Target, an actinomycete protein of the endonuclease/exonuclease/phosphatase family (possibly a single domain): MLLVSANVNGIRAAVRRGGLAWLEAAAPDVVTLQEVRASDAELRAALAGSAFEGWHVAHVASTTKGRAGVAVLSRTAPLAVRESLRGPAGEEFAGAGRWVEADVVVGQSVVTVASAYVHTGEAGTPRQDEKMRFLSAMTQRLREWTDDGRCSRRRLTGSSR

Starting minibinder, 64 residues: MPPGVEPVEKYETENYTIYLYELSKYFDPDKKTYVVEIKFKSGKRYVGFVFTPDGKAVVLVAFF

The two are predicted to dock like this:
Amino acid sequence: MLLVSANVNGIRAAVRRGGLAWLEAAAPDVVTLQEVRASDAELRAALAGSAFEGWHVAHVASTTKGRAGVAVLSRTAPLAVRESLRGPAGEEFAGAGRWVEADVVVGQSVVTVASAYVHTGEAGTPRQDEKMRFLSAMTQRLREWTDDGRCSRRRLTGSSR
Amino acid sequence: MPPGVEPVEKYETENYTIYLYELSKYFDPDKKTYVVEIKFKSGKRYVGFVFTPDGKAVVLVAFF
């Protein structure tokens, strides 16, 4: 399985800059996007005419236009899509456009994939506390997956901030 | 592998290979923009998440 994750910094701008063409050339099985900055209709229009046009799009936009937005793109429809974190974090971050997870079928495997976009934060401010609550909720979600009998976890770069 | 760009980092394990690309020209010319490519090896199961170097974009993957 080949997965590609891209912070596109506005999907429409990424199309104009050749970023979508780069993603097509990578030939992924699954794509995760961050900072989509578009509605469902705008995202689908941006993918039109590309290799991703016929793909399933699991997208959570921010309720604030032009902000955030995350997506999971898959060739086949997921078995489930979850648009929020569980518990109080699901309520606090509802409509933030920062979390989506999908149970994607790739070959004979079921793969849970999440696309997340973390707050910028600012040290010594309420924004930093908000960021830390989001990171804590993400960590708890990963533990839930591990407790459900999933395999070991790993990090690629940099620890939490 | 897409033409015209080489990965800036590669991480290879028993279970996967991860390539990191700096693609600011394709996404945001005013800041470093990263793309993560993850190639999972056949028959291996993993639970993990990957941050971009700026700590803002995260991919979480779990196989059942």
């Amino acid at each position: 399985m080949l997965l590609v994750s891209a912070n596109v910094n506005g999907i429409r701008a990424a199309v104009r800059r050749g970023g979508l063409a780069w993603l097509e050339a990578a030939a992924p099985d699954v794509v995760t996007l961050q900072e989509v900055r578009a509605s469902d209709a705008e995202l689908r229009a941006a993918l039109a005419g590309s290799a991703f046009e016929g793909w399933h799009v699991a997208h959570v936009a921010s309720t604030t236009k032009g902000r955030a937005g995350v997506a999971v793109l898959s060739r086949t429809a997921p078995l489930a899509v979850r648009e929020s974190l569980r518990g109080p974090a699901g309520e606090e971050f509802a409509g933030a456009g920062r979390w989506v997870e999908a149970d994607v079928v790739v070959g004979q495997s079921v793969v849970t994939v999440a696309s997340a976009y973390v707050h910028t934060g600012e040290a010594g401010t309420p924004r930093q506390d908000e960021k830390m609550r989001f990171l804590s909720a993400m960590t708890q979600r990963l533990r839930e997956w591990t407790d459900d009998g999933r395999c070991s976890r790993r990090r690629l770069t940099g620890s939490s901030r | 592998m897409p033409p015209g760009v080489e990965p800036v980092e590669k991480y290879e394990t028993e279970n996967y290979t991860i390539y990191l690309y700096e693609l600011s020209k394709y996404f945001d010319p005013d800041k470093k923009t990263y793309v993560v490519e993850i190639k999972f090896k056949s028959g291996k199961r993993y639970v993990g998440f990957v941050f971009t170097p700026d700590g803002k974009a995260v991919v979480l993957v779990a196989f059942f």

The site spanned strands, helices and loops of the target. Binder strand 3 paired with the target's first strand, from M1 to S5, and binder strand 5 paired with target T112, A114 and A116. Binder Y21, L23 and Y26 gathered around target W22, while binder strands 4 and 5 met a hydrophobic helix face formed by target L135, M138, L142 and W145. Nothing here was measured: the structures were predicted, and each outcome came from comparing computed interfaces.

The first mutant, F49Q, was predicted to weaken binding greatly and was discarded. F49, in strand 4, had rested against target L142. A polar amide offers less to a leucine than a phenyl ring does, but the mutant had no reliable pose from which to read a cause.

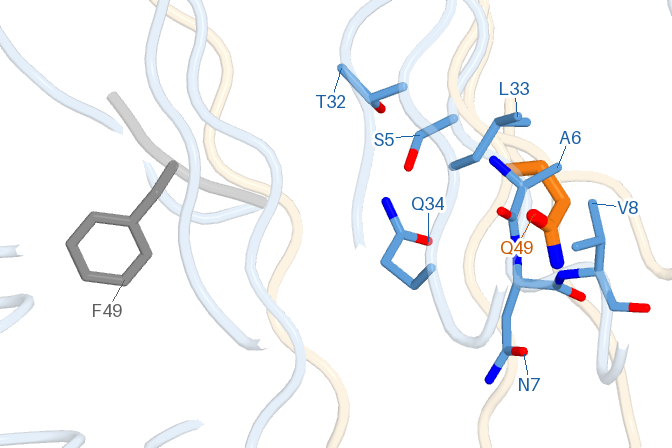
F49Q overlaid on the earlier pose near target S5 to V8 and T32 to Q34, with the old side chain gray, the new one orange and the target blue. Here and below, any dashes link polar atoms that lie close in one sampled model; the text follows the consensus of the predictions, so the two can differ.

P53N with A62W lowered predicted affinity, and neither was kept. Loop residue 53 went from no stable contact to grazing target T120. In strand 5, A62 had made a backbone hydrogen bond to target T112 and touched W145 and R150. The tryptophan lay against target L142 and W145 without that bond, and the binder shifted. Its bulk may have disturbed the strand pairing, though the edits were not tested separately.

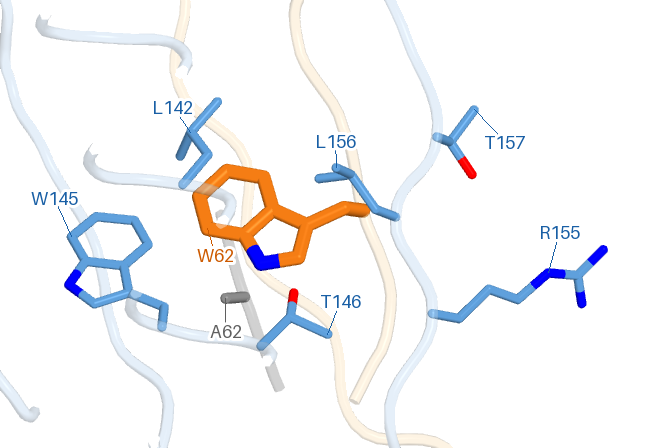
A62W with target L142, W145 and T146, the old binder overlaid on the new pose.

K39E left predicted affinity essentially unchanged and was not adopted. Lysine and glutamate alike only brushed target M1 and L2 from strand 3, so the reversed charge probably had little to act on.

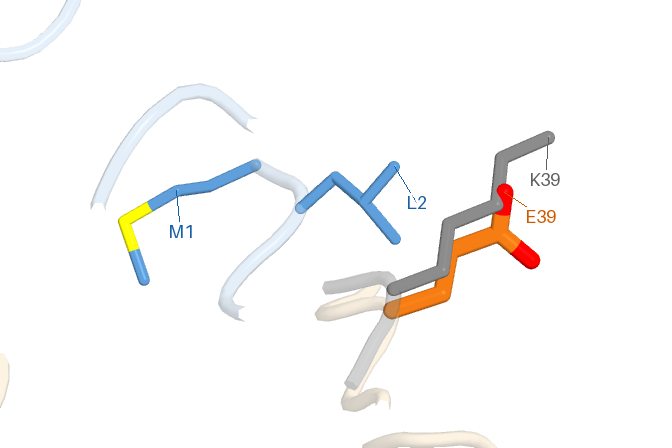
K39E beside target M1 and L2.

G48L was predicted to strengthen binding, and this mutant became the best design so far. The strand 4 glycine had grazed target L142, whereas leucine sat against target S152. Binder E9 also gained contact with target L156 and hydrogen bonds to T157, although binder K56 lost its bond to target Y117. Leucine adds surface and favors a strand more than glycine does, which may have steadied the binder against the target's C-terminal segment.

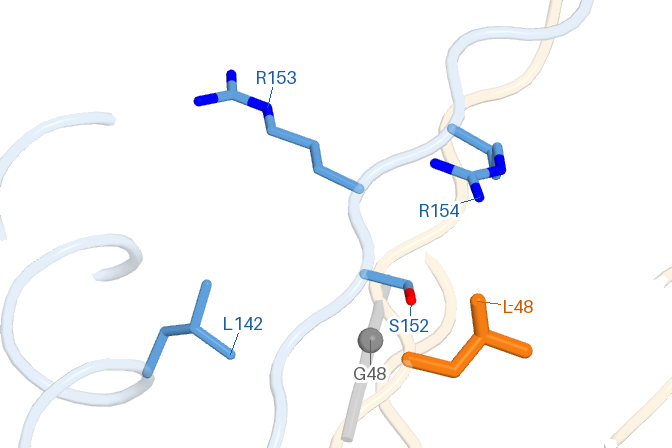
G48L with target L142, S152, R153 and R154.

L23Y was expected to hurt badly and was dropped. The loop leucine had leaned on target W22, but tyrosine found no lasting partner and the binder took a different pose. The larger ring perhaps did not fit among the aromatic side chains already there.

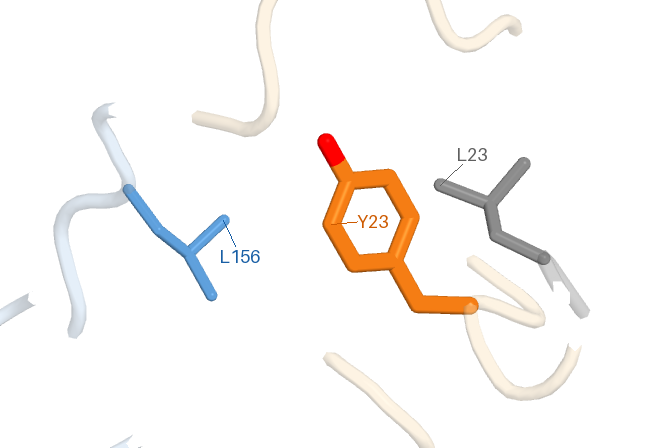
L23Y and target L156, the old binder overlaid on the new pose.

With F40D and V58A, predicted affinity was far lower, so both were set aside. F40, in strand 3, had covered target M1 and bonded to its backbone, and aspartate did neither. In strand 5, alanine kept the backbone bond to target A116 but lost valine's nonpolar contacts with A116 and M138. The pose shifted, and either loss of hydrophobic surface could have contributed.

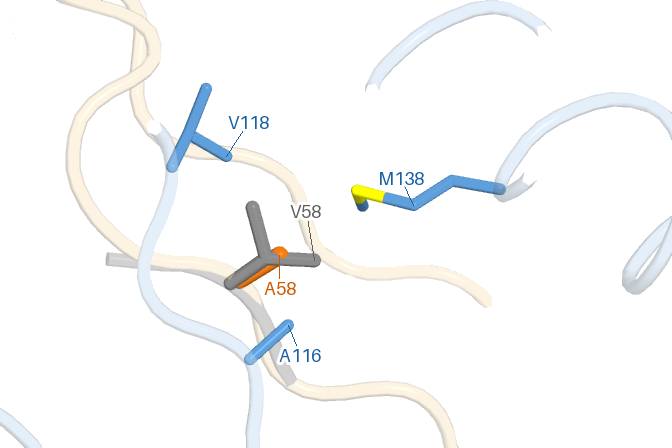
V58A with target A116, V118 and M138.

V47N with K56I made no appreciable predicted difference, and the best design so far stood. In strand 4, asparagine gave up valine's contacts with target L142 and W145 but hydrogen-bonded to T146. In the loop, isoleucine lost lysine's backbone bond to target V118, stayed against Y117 and reached N7 and Q34. Gains and losses may have cancelled.

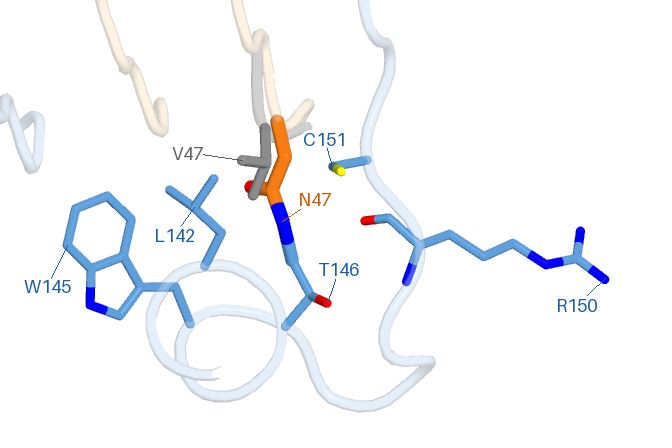
V47N with target L142, W145, T146, R150 and C151.

Y16F and G55A together were predicted to weaken binding and were not retained. Removing the hydroxyl of Y16, in strand 2, ended its hydrogen bond to target S152, while loop residue 55 still only skimmed target V118. Binder E9 also let go of target L156 and T157. The missing hydroxyl is a plausible cause, but alanine could also have strained the loop.

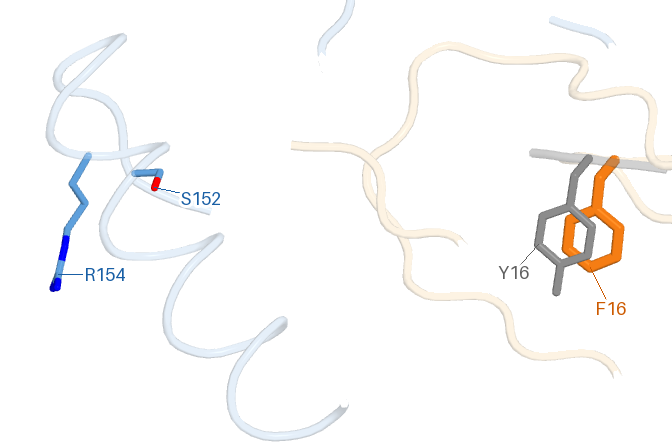
Y16F with target S152 and R154.

The pair P2V and R45F was expected to hurt and went no further. Both lay in loops. Valine lost the contact that proline's ring had made with target W22, and residue 45 traded a glancing touch on target R150 for one on V110. The binder shifted and its E9 came away from target T157, so the phenyl ring apparently offered little compensation.

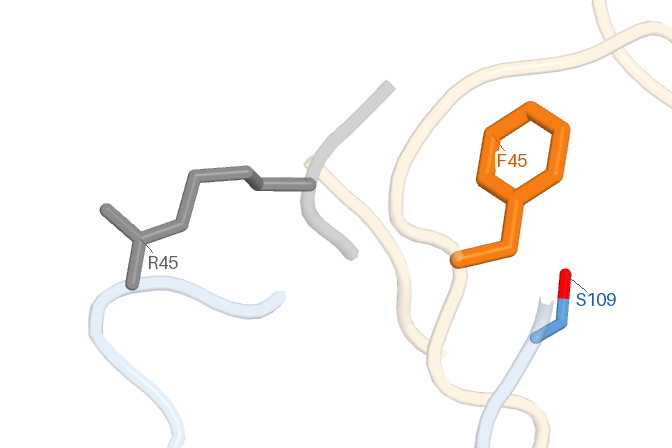
R45F near target S109, the old binder overlaid on the new pose.

L60F sharply lowered predicted affinity and was rejected. From strand 5, leucine had nestled among target W99, A114 and W145 and bonded to the A114 backbone. Phenylalanine instead met target L142 and R153 in a shifted pose. Both side chains are hydrophobic, so size and shape were the likely problem.

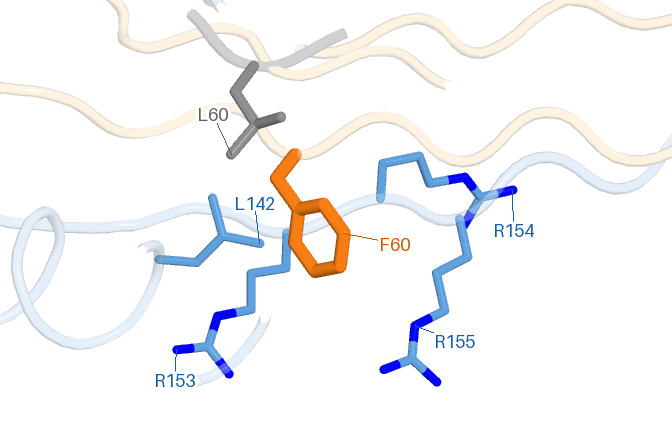
L60F with target L142 and R153 to R155, the old binder overlaid on the new pose.

F27Y with A57P was predicted to weaken binding severely, and neither was carried forward. The loop residue F27 had lain against target V8, A14 and G19, and A57, in strand 5, against target Q34. In an altogether different pose, tyrosine met target W22 and proline's backbone bonded to T157. A hydroxyl in a nonpolar niche could explain this, as could a proline, which lacks a backbone NH, in a strand.

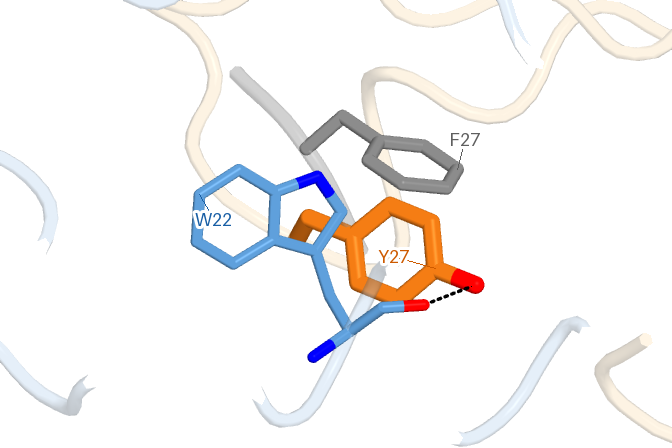
F27Y with target W22, the old binder overlaid on the new pose.

K39E, now on the G48L background, was again neutral in the prediction and was left out. Lysine had by now settled against target L2, and glutamate only grazed M1 and L2, suggesting that this contact mattered little.

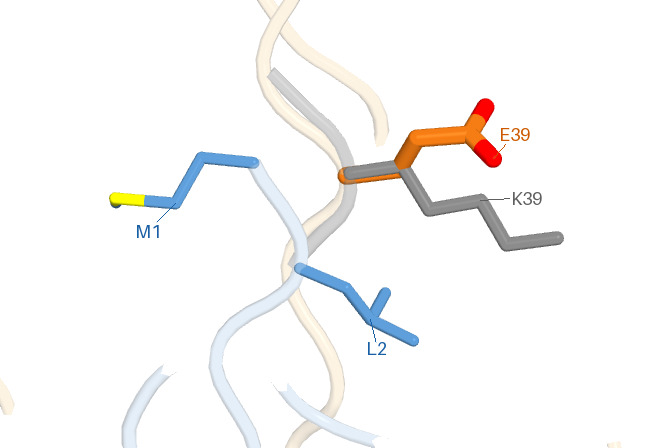
K39E next to target M1 and L2.

E9S with V36A was expected to hurt a great deal and was abandoned. Serine, in strand 1, lost glutamate's contact with target L156 and its hydrogen bonds to T157 and G158. Alanine, in strand 3, still paired with target S5 but no longer reached L156, and binder L20 lost L156 too. Together, the shorter side chains probably loosened the hold on the target's C-terminal loop.

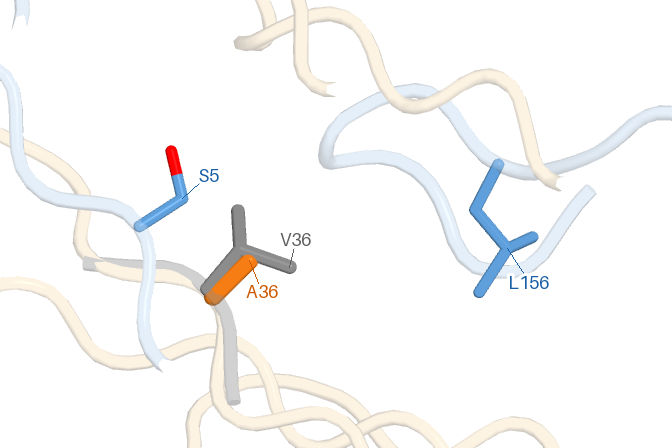
V36A with target S5 and L156.

F49Q with F64R raised predicted affinity, giving a new best design so far. Glutamine lost phenylalanine's contact with target M138, but kept L142, R153 and the backbone pairing with S152 and R154, and added a hydrogen bond to R153. At the binder's end, arginine lay against target W145 as phenylalanine had, and its charge may suit an aromatic face. F49Q alone had fared very poorly in the starting design, so its effect seemed to depend on context, perhaps L48, R64 or both.

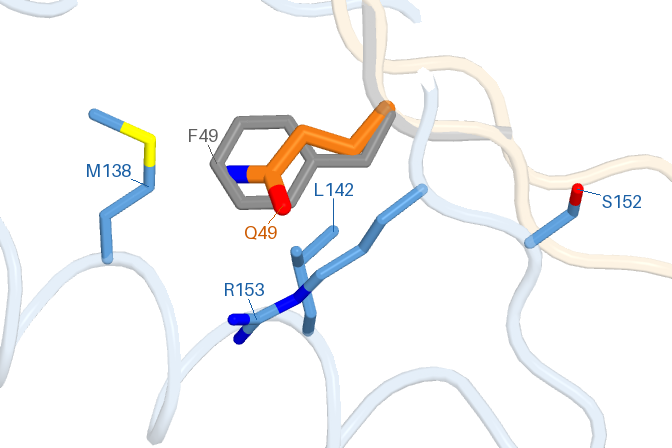
F49Q with target M138, L142, S152 and R153.

D28A and F63K were together predicted to strengthen binding, and both joined the best design so far. Alanine, in the loop, still touched target N9 but lost aspartate's hydrogen bond to it. Lysine, in strand 5, stayed against target V111 but lost M1. These losses did not explain the gain, and neither edit could be credited alone.

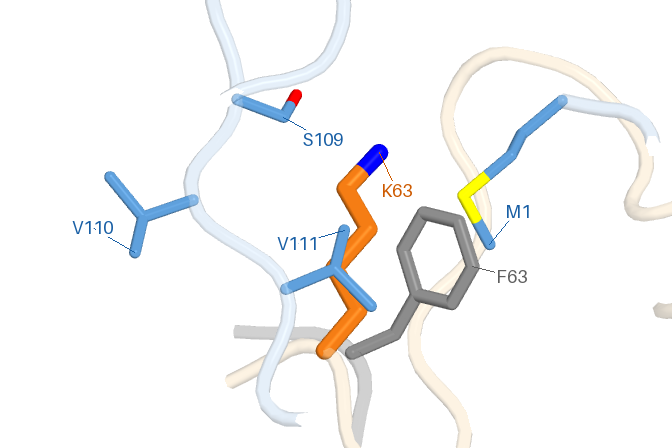
F63K with target M1, S109, V110 and V111.

Y46W brought a steep fall in predicted affinity and was not kept. The strand 4 tyrosine had skimmed target M1 and V111, and tryptophan pressed more fully on M1. Elsewhere, binder V8 lost target G158 and S160, and binder F27 lost its backbone bond to target R17. The larger ring may have gained local contact at the expense of the wider fit.

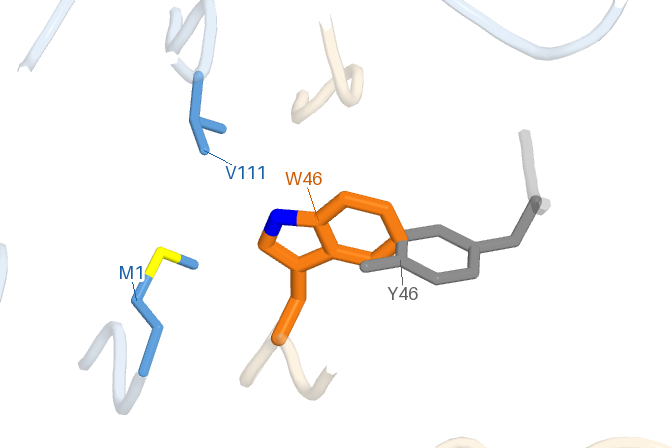
Y46W with target M1 and V111, the old binder overlaid on the new pose.

The best design overall carried D28A, G48L, F49Q, F63K and F64R, with a confidently modelled interface and far higher predicted affinity than the start: MPPGVEPVEKYETENYTIYLYELSKYFAPDKKTYVVEIKFKSGKRYVLQVFTPDGKAVVLVAKR

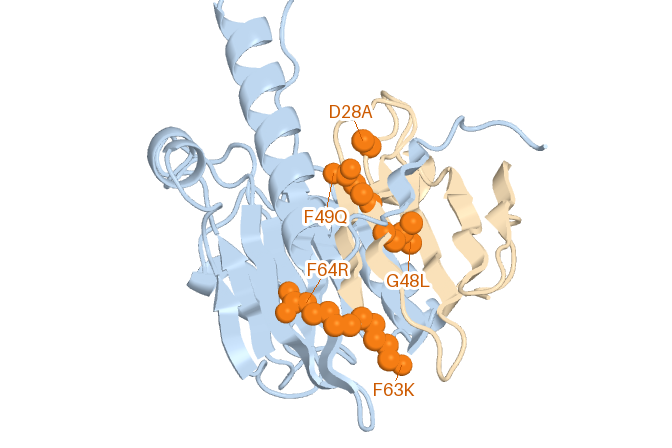
The final complex, with the target pale blue, the binder pale orange and the changed side chains as orange spheres.

For this target, the predictions favored a binder that pairs strands 3, 4 and 5 with the target's backbone and fills the gaps with well-sized nonpolar side chains. The clearest preferences were leucine at binder 23 against target W22, at 48 against target S152, and at 60 among target W99, A114 and W145. Paired edits gave weaker support for hydrophobic residues at binder 27, 36, 40 and 58, small ones at 57 and 62, and hydrogen bonds from binder E9 and Y16 to target T157 and S152. Binder 39 accepted either charge, 63 and 64 accommodated basic residues, and glutamine suited 49 only alongside other edits. The predictions argued against larger rings at binder 23, 46 and 60, and against changes that loosened the hold on target L156 to S160.